The target is a bacterial putative pterin-4-alpha-carbinolamine dehydratase.

Target sequence: MNPLDVHTIQQSLENLEGWSYEDDQLRKQYQFGDFSEALAFIVRVGLEAEKESHHPELKNVYNRVEIRLNTHDVGDKVTEKDLRLAGKIDKILR

Starting antibody Fv, with heavy (HC) and light (LC) chains each numbered sequentially: VH: EVQLQQSGTVLARPGTSVKMSCKASGYRFTGYNMHWVKQRPGQGLEWIGSIYPRKGKANYKQKFKGKAKLTAVTSASTAYMEVNSLTNEDSAVYYCTRFQLSGGRHYWGQGTLVTVSA VL: DIQMTQTTSSLSASLGDRVTIGCRASQDIEDYLNWYQQKPDGAVRLLIYYATRLASGVPSRFSGSGSGTHFSLTISNLEQEDIGTYFCHQDYGIVQTFGSGTKLEIK

All structures and binding effects here are computed predictions, not measurements.

## Design 1

The substitutions are HC Arg28→Tyr, HC Gln100→Ser, LC Tyr32→Asn and LC Arg53→Lys. On the target, the old HC residues touch Leu93 and Gln31 respectively, the tyrosine hydrogen-bonds to Arg64 and Glu66, and the LC arginine pairs with Glu22. One would expect this variant to bind far more weakly than the start, which remains the working design. It cannot be placed reliably on the target, and no single substitution can be blamed.

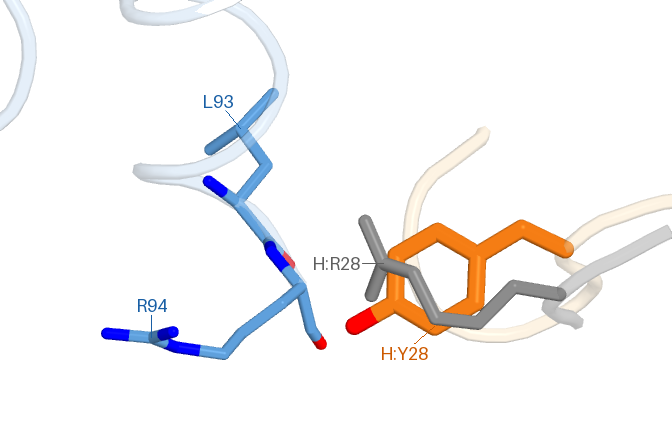
HC Arg28→Tyr overlaid on the earlier pose, with the old side chain gray, the new one orange, and target Leu93 and Arg94 blue. Only one of the repeated predictions is pictured each time, with dashes for its possible hydrogen bonds; the discussion ignores those that don't recur across predictions.

## Design 2

This design combines HC Asn33→Leu, HC Lys55→Arg, HC Ser102→Tyr and LC Tyr32→Asp. The original residues meet, in order, the target's Phe32 backbone, Glu37, Glu17, and Arg64 with Glu66. The variant is predicted to lose much of its affinity. Its binding mode is uncertain, though lost hydrogen bonds may contribute.

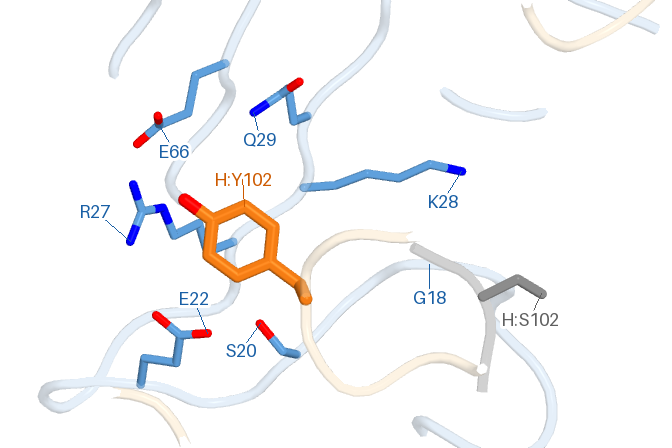
HC Ser102→Tyr overlaid on the earlier pose, near target Arg27, Gln29 and Glu66.

## Design 3

The substitutions are HC Arg28→His, HC Tyr52→Phe, LC Tyr50→Phe and LC Asp91→Glu. The arginine contacts target Leu93, HC Tyr52 covers target Phe32, Gly33 and Glu37, and LC Tyr50 rests against target Glu22 and Arg27. The aspartate only grazes the surface. In the prediction, the set neither helps nor hurts binding, and it is not kept.

HC His28 hydrogen-bonds to target Glu17 and Arg94, and LC Glu91 to target Gln31. HC Phe52 keeps the tyrosine's contacts, while LC Phe50 loses target Glu22. Gains and losses may cancel.

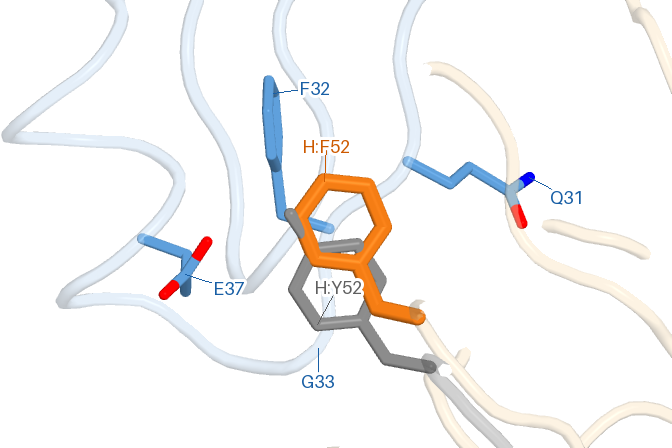
HC Tyr52→Phe beside target Phe32, Gly33 and Glu37.

## Design 4

The binder is altered by LC Tyr49→Arg, at a framework position that brushes target Ser20 and Glu22. Its predicted grip is thereby loosened. No dependable structure shows why, but a nearby acid is apparently not enough to make arginine suit this site.

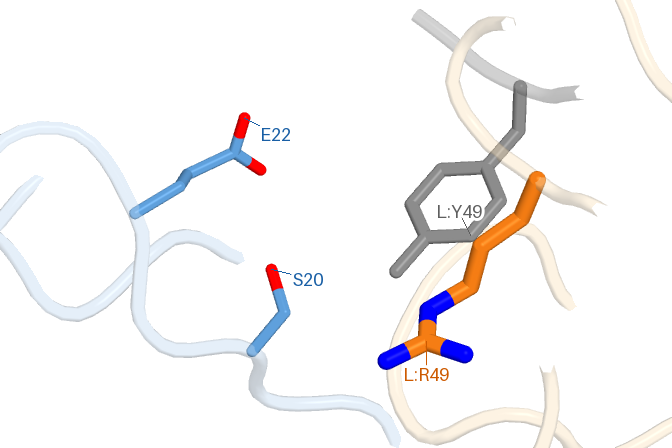
LC Tyr49→Arg near target Ser20 and Glu22.

## Design 5

HC Tyr32→Leu replaces a CDR-H1 ring that lies against target Glu17 and hydrogen-bonds to it. One would expect the variant to bind far more weakly than the working design. Its contacts are unresolved, but leucine has no hydroxyl to offer the carboxylate and no flat ring, and either loss could matter.

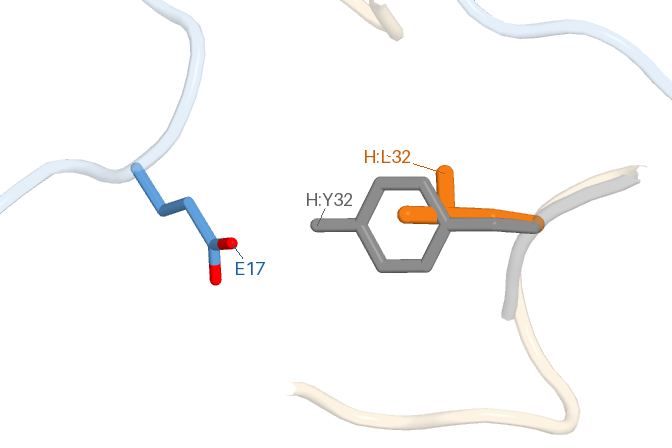
HC Tyr32→Leu overlaid on the earlier pose, beside target Glu17.

## Design 6

HC Arg98→Gln and HC Ser102→Arg change two CDR-H3 partners of target Glu17. They come with LC Tyr49→Leu, near target Glu22, and LC Ile94→Phe, where isoleucine sits against target Tyr62 and Asn63. The variant loses a great deal of predicted affinity. Without a reliable model of the complex, the cause stays open.

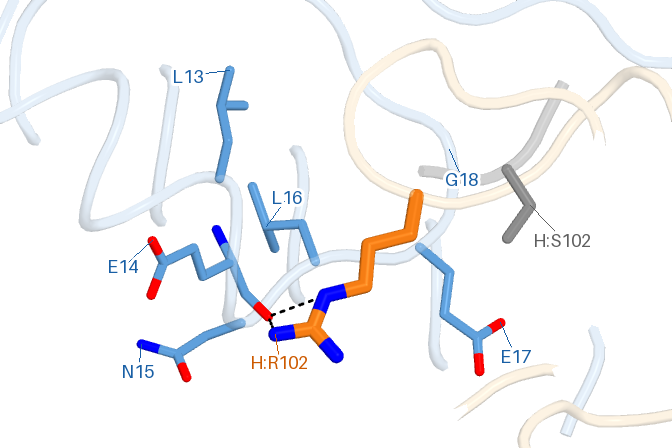
HC Ser102→Arg with the target stretch from Leu13 to Gly18.

## Design 7

Binding is evaluated for HC Tyr52→Asn, HC Lys57→Tyr, HC Asn59→Asp and LC Tyr50→Val. The three original CDR-H2 residues all touch target Gly33, and the LC tyrosine meets target Glu22 and Arg27. The combination badly hurts computed binding. No clear placement emerges; shrinking two aromatic side chains may remove too much packing.

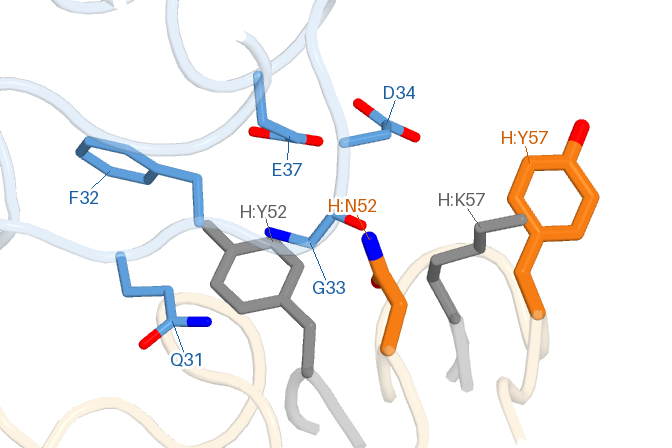
HC Tyr52→Asn and HC Lys57→Tyr around target Phe32, Gly33, Asp34 and Glu37.

## Design 8

The binder is altered by HC Ser102→Leu, removing a CDR-H3 hydrogen bond to target Glu17. Its modelled grip is tightened, and this becomes the working design.

The leucine itself only skims target Gly18. Target Glu17 now forms its salt bridge with HC Arg28 instead of HC Arg98, LC Tyr49 gains a hydrogen bond to target Glu22, and LC Asp31 loses its pairing with target Arg27. The benefit may come from this rearrangement more than from direct hydrophobic contact.

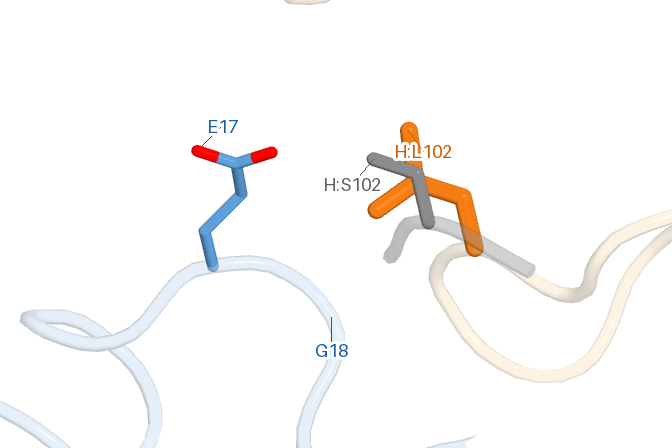
HC Ser102→Leu near target Glu17 and Gly18.

## Design 9

LC Tyr32→Glu replaces a CDR-L1 ring that now leans on target Arg64. The variant loses predicted affinity heavily and has no trustworthy pose. Although glutamate could in principle pair with arginine, this site probably needs the ring's broad surface, and nearby target Glu66 may repel an acid. Designs 1 and 2 also remove the ring, which fits this reading.

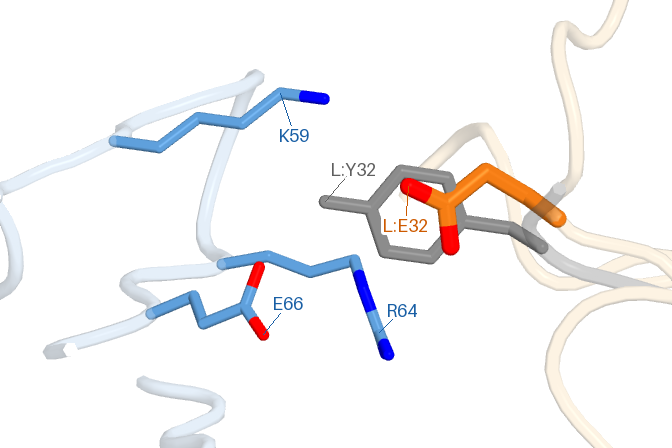
LC Tyr32→Glu overlaid on the earlier pose, with target Lys59, Arg64 and Glu66.

## Design 10

The substitutions are HC Lys55→Arg, HC Phe99→Asn, HC Leu101→Ser and LC Arg53→Lys. Beforehand, the lysine touches target Glu37, the phenylalanine has no steady partner, the leucine grazes target Gln29, and the arginine pairs with target Glu22 and Asp23. One would expect this variant to bind more tightly, and all four join the working design.

HC Arg55 forms a salt bridge with target Glu37. HC Asn99 hydrogen-bonds to target Gln31 through both side chain and backbone, and the HC Ser101 backbone bonds to target Gln29. LC Lys53 keeps only the salt bridge to target Asp23. Nearby, HC Leu102 reaches target Glu66, and HC Arg105 meets target Gly18 and Trp19. CDR-H3 seems to settle more closely onto the target's strands, though no substitution can be credited alone.

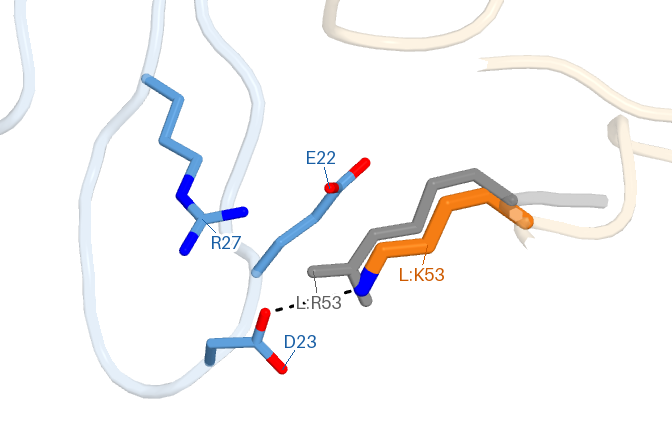
LC Arg53→Lys with target Glu22, Asp23 and Arg27.

## Design 11

Binding is evaluated for HC Arg28→Asp, HC Asn33→Leu, LC Tyr50→Ser and LC Tyr92→Asp. On the target, the old residues respectively pair with Glu17, bond to the Phe32 backbone, bond to Arg68, and cover Val61 and Tyr62. The set is predicted to hurt binding severely. The new contacts cannot be assigned, but an acid facing target Glu17 and the loss of two rings are plausible costs.

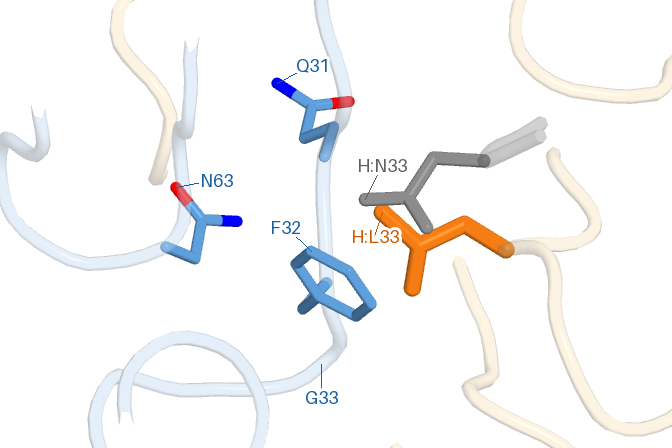
HC Asn33→Leu near target Gln31, Phe32, Gly33 and Asn63.

## Design 12

The binder is altered by HC Asn33→Leu alone. This CDR-H1 asparagine touches target Gln31 and hydrogen-bonds to the target Phe32 backbone. The predicted grip is loosened.

Leucine still touches target Gln31 but cannot make the hydrogen bond. HC Tyr32 also loses target Glu17, and a new contact between HC Lys57 and target Asp34 apparently does not compensate. The amide probably helps position the loop.

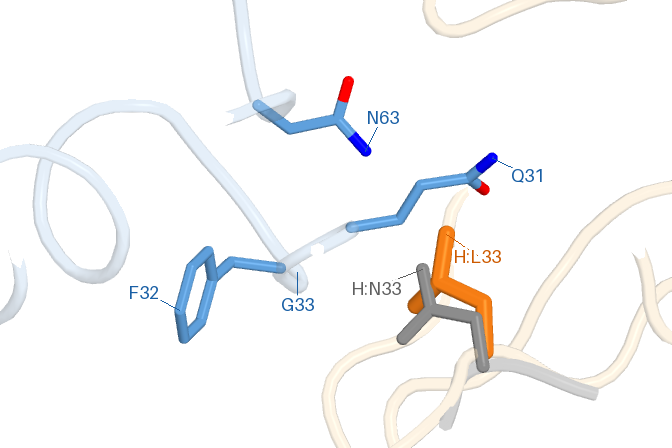
HC Asn33→Leu beside target Gln31, Phe32 and Gly33.

## Design 13

This design combines HC Arg28→Lys, HC Arg54→Ser, HC Leu102→Arg and LC Lys53→Glu. The arginines engage target Glu17 and Leu93 respectively, the leucine lies across target Arg27, Gln29 and Glu66, and the lysine pairs with target Asp23. One would expect far weaker binding than with the working design. The pose is uncertain, but arginine near target Arg27 and glutamate near target Asp23 could each cause repulsion.

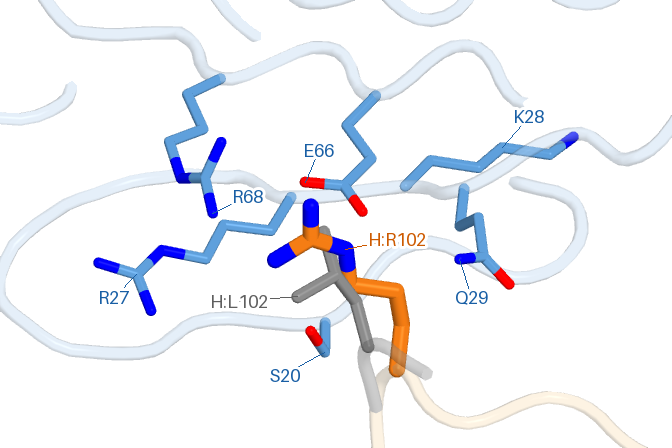
HC Leu102→Arg overlaid on the earlier pose, among target Arg27, Gln29, Glu66 and Arg68.

## Design 14

LC Asp91→Glu lengthens a CDR-L3 acid that scarcely reaches target Arg64. The variant is computed to lose much of its affinity.

The glutamate hydrogen-bonds to target Gln31, and LC Lys53 gains a salt bridge to target Glu22. However, HC Asn99 loses its backbone bond to target Gln31, and HC Leu102 leaves target Glu66. Competition with HC Asn99 could explain why the substitution is tolerated in Design 3, which lacks that asparagine, but the contacts hardly explain so large a loss.

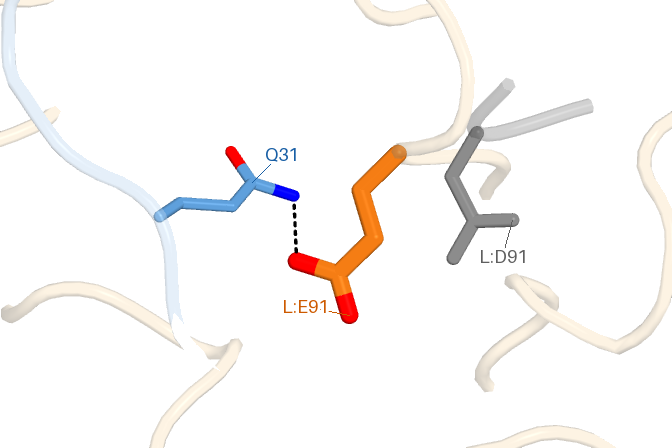
LC Asp91→Glu beside target Gln31.

## Design 15

Binding is evaluated for HC Asn33→Phe, HC Arg55→Lys, HC Gln100→Gly and HC Ser101→Leu. On the target, the old residues respectively bond to the Phe32 backbone, pair with Glu37, brush Gln29 and Gln31, and bond to Gln29. The changes greatly hurt predicted binding. No reliable complex results, but the set undoes half of Design 10 and again removes the amide lost in Design 12, both possible causes.

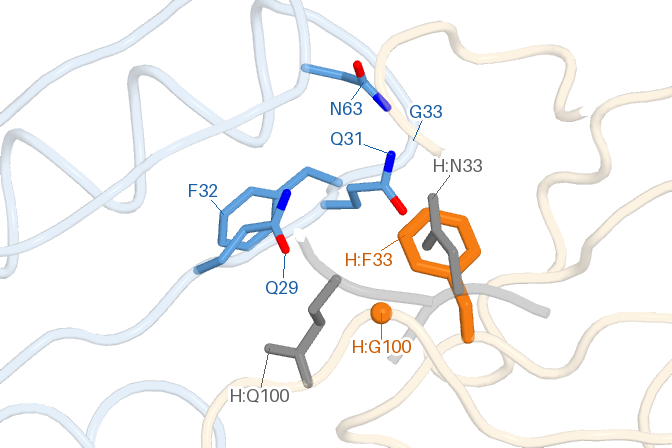
HC Asn33→Phe and HC Gln100→Gly with target Gln29, Gln31 and Phe32.

## What the predictions favor

Design 10 is the best overall, carrying HC Lys55→Arg, HC Phe99→Asn, HC Leu101→Ser, HC Ser102→Leu and LC Arg53→Lys. It is predicted to bind far better than the start, with moderate confidence in its modelled interface.

Final sequence: VH: EVQLQQSGTVLARPGTSVKMSCKASGYRFTGYNMHWVKQRPGQGLEWIGSIYPRRGKANYKQKFKGKAKLTAVTSASTAYMEVNSLTNEDSAVYYCTRNQSLGGRHYWGQGTLVTVSA VL: DIQMTQTTSSLSASLGDRVTIGCRASQDIEDYLNWYQQKPDGAVRLLIYYATKLASGVPSRFSGSGSGTHFSLTISNLEQEDIGTYFCHQDYGIVQTFGSGTKLEIK

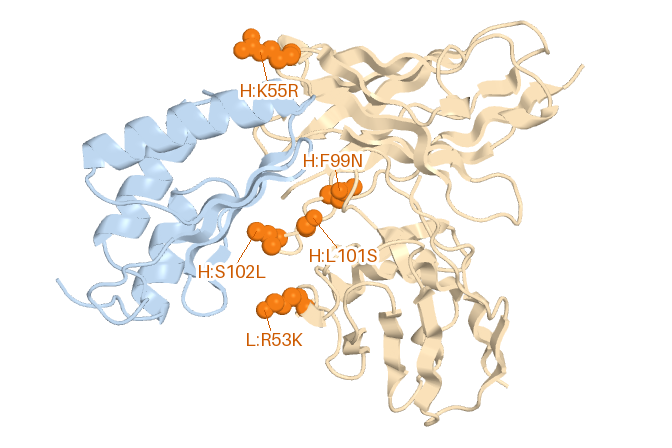
The final complex, with the target pale blue, the binder pale orange, and side chains that differ from the start as orange spheres.

Along target Gln29 to Phe32, the predictions favor small polar residues: asparagine at HC 33 and, on evidence from a combined change, asparagine at HC 99 and serine at HC 101. Beside them, leucine is preferred to serine at HC 102.

They also favor keeping tyrosine at HC 32 against target Glu17, at LC 32 against target Arg64 and Glu66, and at LC 49 near target Glu22. Basic side chains at HC 28, HC 55 and LC 53 complement target Glu17, Glu37 and Asp23, though none is tested alone.

The changes to avoid are replacing those tyrosines with aliphatic or charged residues, making HC 33 hydrophobic, and lengthening LC Asp91 when HC Asn99 already engages target Gln31.